# Nanobody variants against a GatB domain protein

Target, the transamidase GatB domain protein: MTIKERLNNDIKEAMRAKEKELLTTLRLITAAVKQVEVDERIEVDDERMLVILDKMSKQRKESIAQYEKANRDDLVAQEQFELDVLKNYLPEPLSAVEIEKMINTAITETGATKMADMGKVMALLKPNLQGRADMAQVSALIKAKLN

Starting nanobody: EVQLVESGGGLVQAGGSLRLFCAASGFSFKFYAMAWLRQAPGKRREWVADINTVGRTKYADSVKDRFTISRDNAKNTVSLQMNSLKPEDTAIYFCARLPPNYIYYGNIIPEDNTYWGQGTQVTVSS

Backbone model:
Amino acid sequence: MTIKERLNNDIKEAMRAKEKELLTTLRLITAAVKQVEVDERIEVDDERMLVILDKMSKQRKESIAQYEKANRDDLVAQEQFELDVLKNYLPEPLSAVEIEKMINTAITETGATKMADMGKVMALLKPNLQGRADMAQVSALIKAKLN
Amino acid sequence: EVQLVESGGGLVQAGGSLRLFCAASGFSFKFYAMAWLRQAPGKRREWVADINTVGRTKYADSVKDRFTISRDNAKNTVSLQMNSLKPEDTAIYFCARLPPNYIYYGNIIPEDNTYWGQGTQVTVSS
């Protein structure tokens, strides 16, 4: 069952059970998917779905950090709920140890030695890290190792 | 309709163990944080433990290291493993669905928009 099919089934269940807050959040996901399908003229598959879900999750994490600084616990709770819903569709996150091991292996396999090699390293890592790691942090770790 | 049915209570001697179960239905279980509450005779209901949608747990100090909350999203169940039971653990134990937008820190369970089951009696004899 694809992630899109799971999402649609979860929406049907939320409608049946009249779960307004959950349904609103699930519909934010379908709206984001539809926007990508229109803008890029594609049908979103599981690989592209993970990219969309990661972006939405990063946005919620950023909002939570801002709302915490502003002492807005009510807004933190709202964003945390949405983040938790998104996480149901993402694979289990990798530990820092697992990520570093994968980075070191990818650097070795590509023969990367310079910042110009970053693209090769990222291309090898992305299929295995998407949805399981913060790709900005991964990029920063690779940069540190290639200097 | 949200339904929460607790089971597994009973009479046990101090130092013993029990495992409580909660069967959930009528809502999209995997998207909600769940909790165990208890109410001893003559006391107000108190929070015991909670578990969020990704398995992160929190415990009241009085039960920490003795009780373990867990969930099974495939079976729509929440469990509470209770070890090293004491007479002060005697209470009716309730399974609860926490509301959306609940903050998991601070050990506070809001009364509004929280759903509870009928409860299961746990009695710990000295």

The site was mostly helical, spanning target residues D10 to L26 and D73 to Y89, with E19 in a loop. It mixed acidic side chains with hydrophobic ones such as L22, F81 and V85. Numbering is sequential along each chain, with no antibody scheme.

All structures and outcomes here were computed, and none was measured in an assay. Each variant was made from and compared with the baseline, the best design up to that point. Mutations always refer to the binder.

## F31->W

Relative to the baseline, F31->W was predicted to disfavor complex formation. In CDR1, F31 had nestled among target D10, L22, V85, N88 and Y89. The tryptophan variant could not be placed reliably, perhaps because the larger ring overfilled that space.

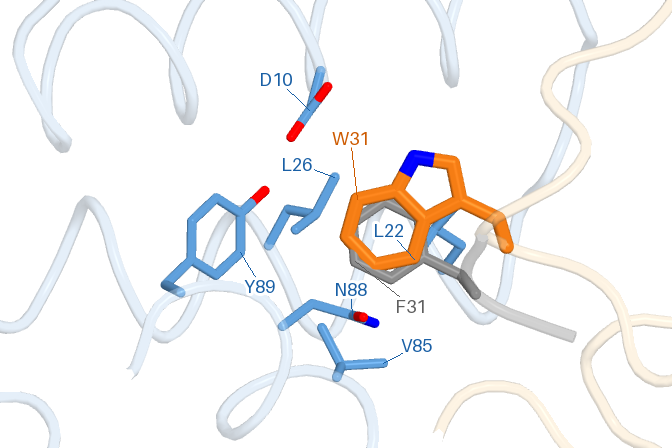
F31->W, with the old side chain in gray, the new one in orange, and target D10, L22, L26, V85, N88 and Y89 in blue. Each close-up shows one of several predicted models, with close polar atoms joined by dashes; the discussion ignores those that don't recur across predictions.

## S28->T

When S28->T was introduced, the modelled complex was weaker. This CDR1 serine had made two hydrogen bonds to target E19, one involving backbone. Threonine keeps the hydroxyl, so its extra methyl may have been the problem, though there was no dependable pose to check.

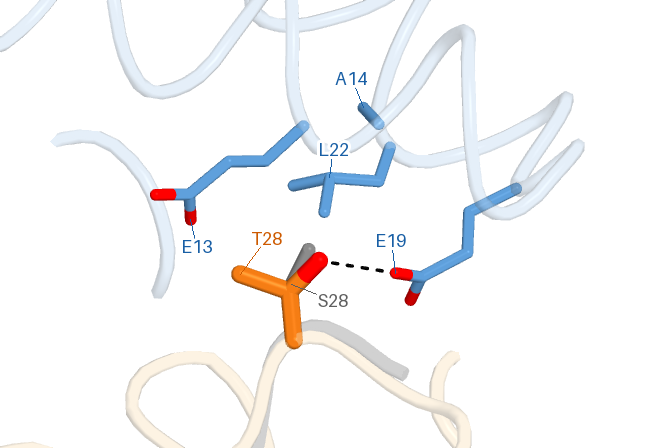
S28->T beside target E13, A14, E19 and L22.

## N52->S

N52->S was strongly favorable for predicted binding and entered the baseline. In CDR2, N52 had no consistent target contact, and serine only grazed target D84. That hardly explains so large a gain, although a smaller residue might have let the loop settle better.

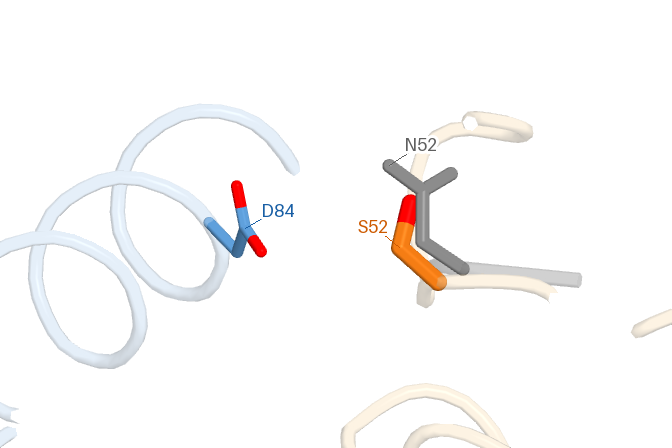
N52->S beside target D84.

## F27->Y

With F27->Y, predicted affinity worsened sharply. F27 in CDR1 had only brushed target E19, and the variant had no trustworthy pose. The contacts left the cost of one added hydroxyl unexplained.

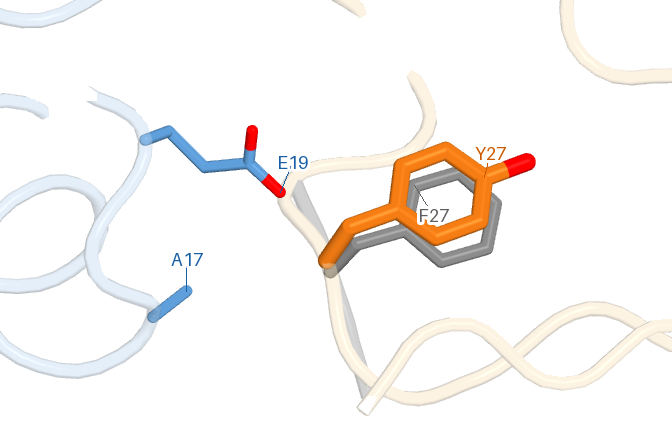
F27->Y beside target A17 and E19.

## F27->Y + N101->L + Y104->N

Together, F27->Y + N101->L + Y104->N pushed computed binding far downward. Y27 lightly touched target E13 and E19. In CDR3, L101 traded a glancing contact with target A77 for packing against Q78 and F81, while N104 lost the tyrosine's hold on target D73 and D74. Binder Y105 picked up target D73, but binder I103 left target Q80. The new packing evidently did not compensate, and F27->Y had already been costly alone.

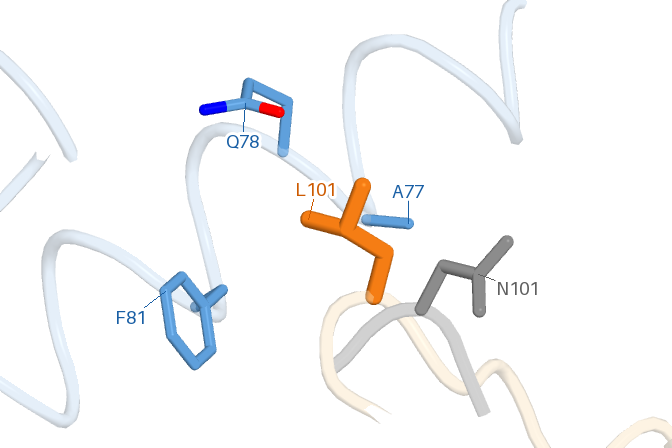
N101->L beside target A77, Q78 and F81.

## S28->N

With S28->N installed, the nanobody was expected to be an inferior binder. Asparagine kept the backbone hydrogen bond to target E19 and added packing against E13 and L22, but lost the other hydrogen bond. The longer amide apparently fitted less well than serine.

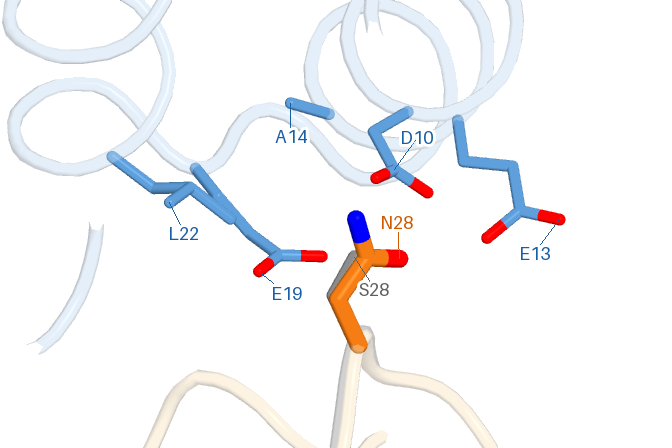
S28->N beside target D10, E13, A14, E19 and L22.

## Y104->N

Compared with the baseline, Y104->N was predicted to strongly disfavor complex formation. The tyrosine had rested against target D73 and D74, and no reliable pose emerged without it. Asparagine probably lacked the reach and broad surface to cover that end of the site.

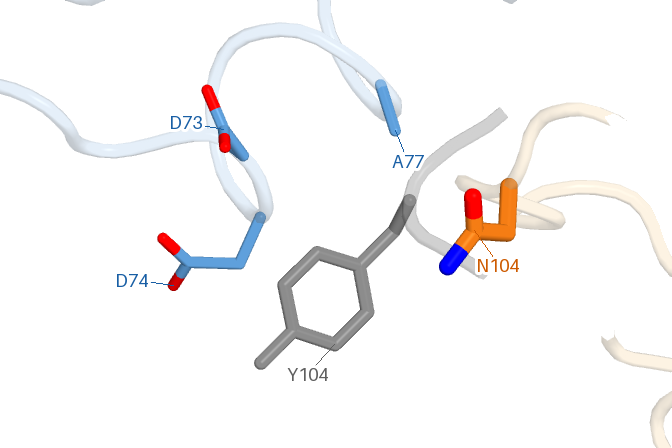
Y104->N laid onto the earlier design's pose, with target D73, D74 and A77.

## S28->H

S28->H made the modelled complex much weaker. A bulky ring replaced the small hydrogen-bonding partner of target E19. Crowding was a plausible cause, but the variant's placement was too uncertain to show it.

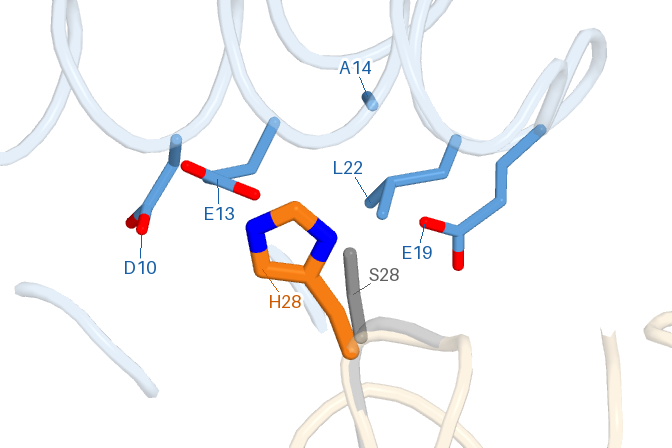
S28->H beside target D10, E13, A14, E19 and L22.

## S28->V

S28->V was highly unfavorable for predicted binding, and gave no convincing pose. Valine branches like threonine but has no hydroxyl to offer target E19. All four replacements were larger than serine, suggesting that this position had little tolerance for bulk.

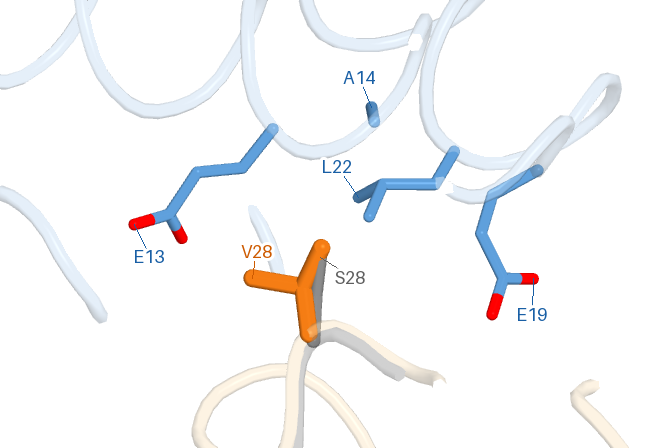
S28->V beside target E13, A14, E19 and L22.

## S28->T + R56->K + Y104->R

After S28->T + R56->K + Y104->R, computed affinity fell steeply. In CDR2, R56 had lain against target Q80 and formed a salt bridge with D84, close to the like-charged K87. Lysine kept the charge, and arginine at 104 might seem suited to acidic target D73 and D74, yet the complex could not be modelled with confidence. Matching charges seemed insufficient, though the three effects could not be separated.

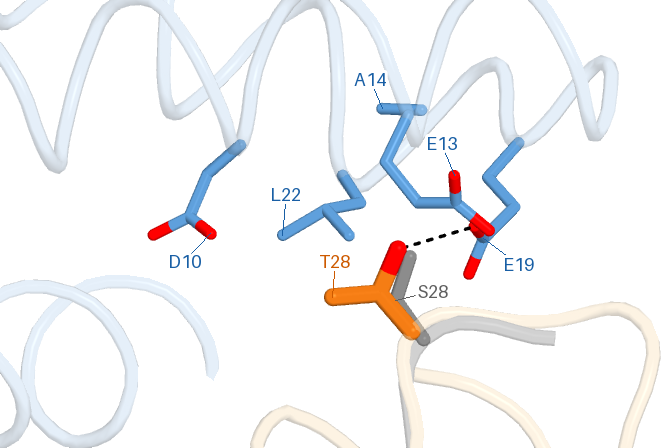
S28->T from this combination, beside target D10, E13, A14, E19 and L22.

## S28->T + R56->S + I108->F

S28->T + R56->S + I108->F drove predicted binding far down. Serine at 56 removed the charge that had paired with target D84, while I108 in CDR3 had no stable contact to lose. With no reliable pose, and S28->T unfavorable alone, the loss could not be pinned on the salt bridge.

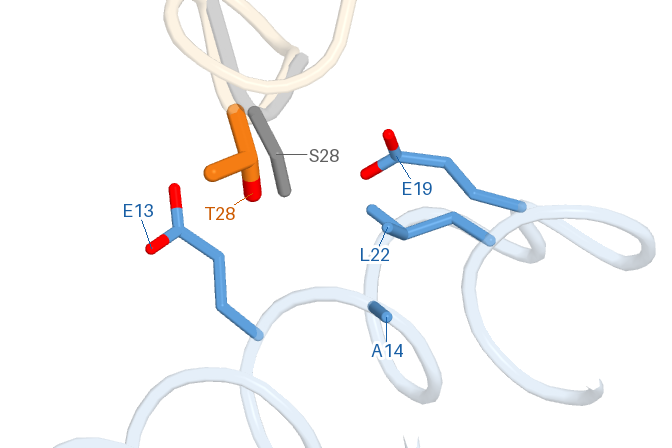
S28->T laid onto the earlier design's pose, with target E13, A14, E19 and L22.

## G26->A + F27->R + T53->N

Carrying G26->A + F27->R + T53->N, the nanobody was predicted to be a superior binder, and all three mutations joined the baseline. In CDR1, A26 gave up a faint contact with target A17, and R27 packed against target E13, a sensible neighbor for a positive side chain. In CDR2, N53 packed against target D84 and hydrogen bonded to its backbone, where threonine had only skimmed it.

Binder F31 also gained target L26, and binder Y32 gained target L22 and F81, while binder S28 lost both hydrogen bonds to target E19. Better aromatic packing may have outweighed that loss, but no single mutation could take the credit.

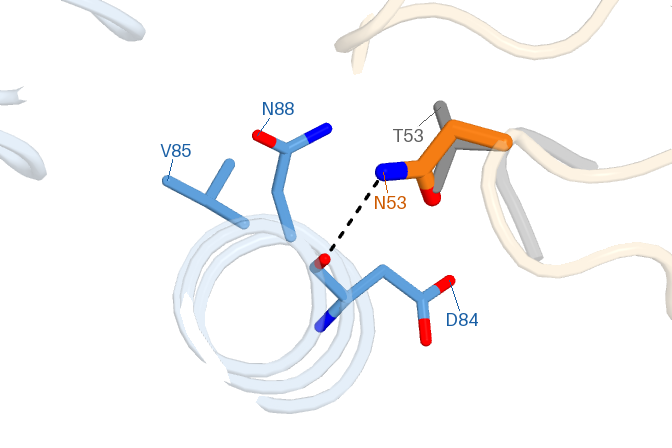
T53->N beside target D84, V85 and N88.

## N53->S

Against that baseline, N53->S favored complex formation in the prediction, and it was kept. Serine gave up the hydrogen bond to the target D84 backbone and made only light contact with D84 and N88. That bond was apparently dispensable, and the contacts did not explain the gain.

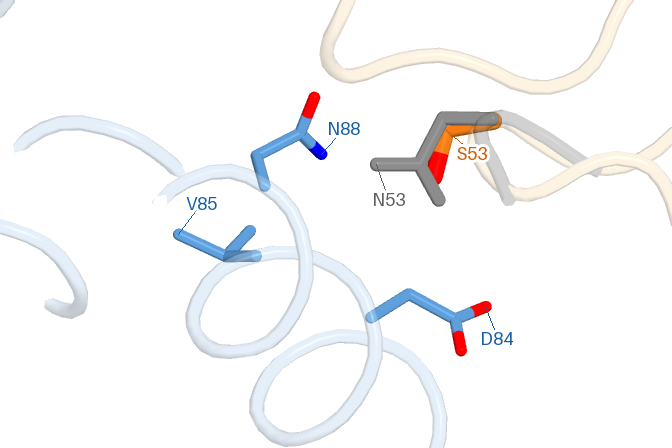
N53->S beside target D84, V85 and N88.

## Y104->H

When Y104->H went in, the computed complex was weaker. Histidine did not maintain the packing against target D73 and D74, and binder I103 lost target Q80. As with asparagine, a shorter side chain seemed unable to hold this part of CDR3 against the target.

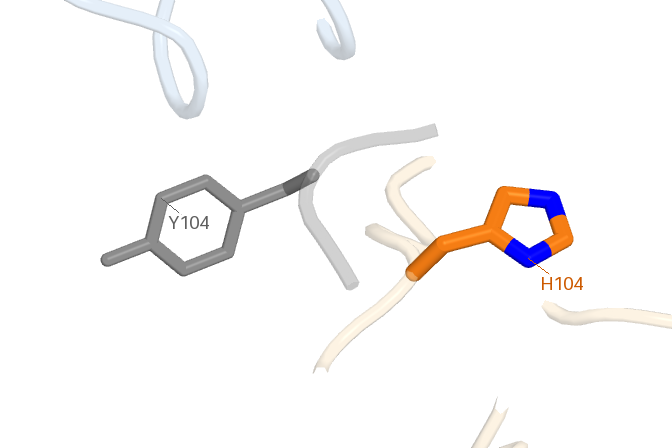
Y104->H, with the old binder laid onto the new pose and no target residue close enough to draw.

## Y32->P + S52->G + R56->P

Y32->P + S52->G + R56->P was very unfavorable for modelled binding. It removed a CDR1 tyrosine that had hydrogen bonded to target E19 and lain against L22 and F81, along with the arginine paired with target D84. Two prolines and a glycine could also have reshaped the loops, but no dependable pose was available to judge this.

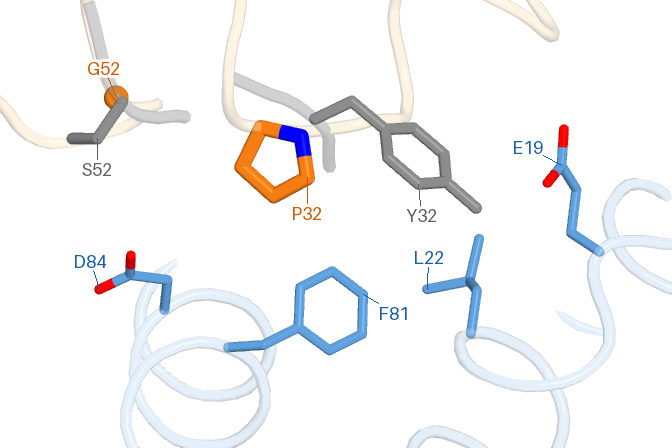
Y32->P + S52->G laid onto the earlier design's pose, with target E19, L22, F81 and D84.

## N101->M

With N101->M, predicted affinity was roughly maintained, and the baseline stayed as it was. Methionine packed against target D74, A77 and Q78, where asparagine had scarcely reached A77. Binder Y32 lost target F81, however, which may have offset the added contact.

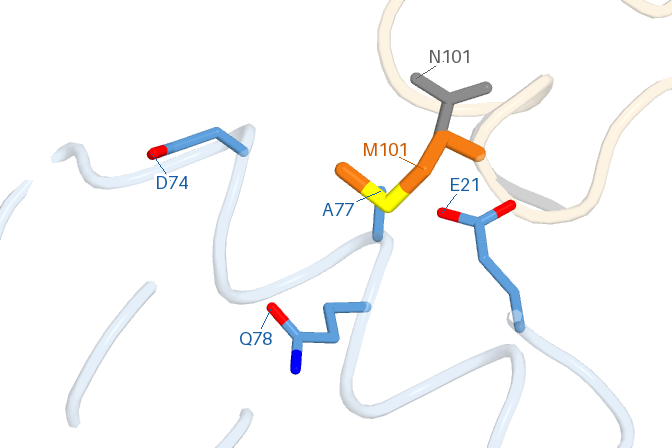
N101->M beside target E21, D74, A77 and Q78.

## The final design and what the target wants

The best design was the variant that introduced N53->S. It differed from the start by G26->A + F27->R + N52->S + T53->S and ranked far above it, with a confidently predicted interface.

Final sequence: EVQLVESGGGLVQAGGSLRLFCAASARSFKFYAMAWLRQAPGKRREWVADISSVGRTKYADSVKDRFTISRDNAKNTVSLQMNSLKPEDTAIYFCARLPPNYIYYGNIIPEDNTYWGQGTQVTVSS

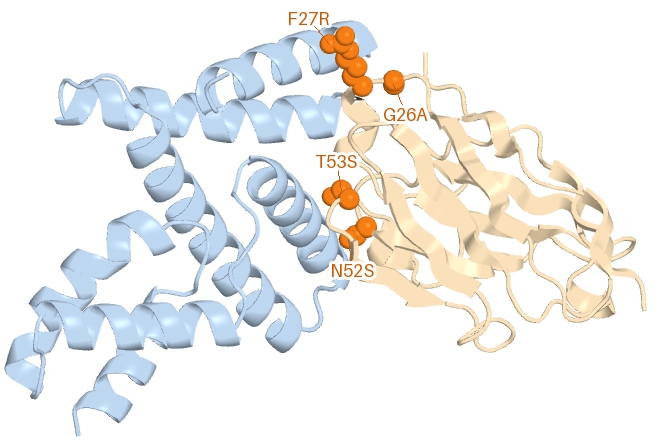
The final complex, with the target in pale blue, the binder in pale orange and side chains that differ from the start as orange spheres.

The predictions favored an aromatic core in CDR1, with phenylalanine at 31 against target L22, L26, V85 and Y89, and tyrosine at 32 against target E19, L22 and F81. In CDR3, they favored tyrosine at 104 over target D73 and D74, accompanied by binder P100 on target E21 and F81 and binder I103 on target Q80. In CDR2, serines were preferred at 52 and 53, next to V54, which lay against target D84 and K87.

Positive side chains met the acidic surface. Binder K30, R56 and R97 formed salt bridges with target D10, D84 and E19 respectively, and binder R27 lay against target E13, although none of these was tested alone.

The predictions argued against tryptophan at 31, tyrosine at 27, shorter residues at 104, and larger replacements for S28, tested while it still bonded to target E19. Combinations replacing Y32 or R56 also fared badly, and extra hydrophobic contact at 101 brought no predicted gain.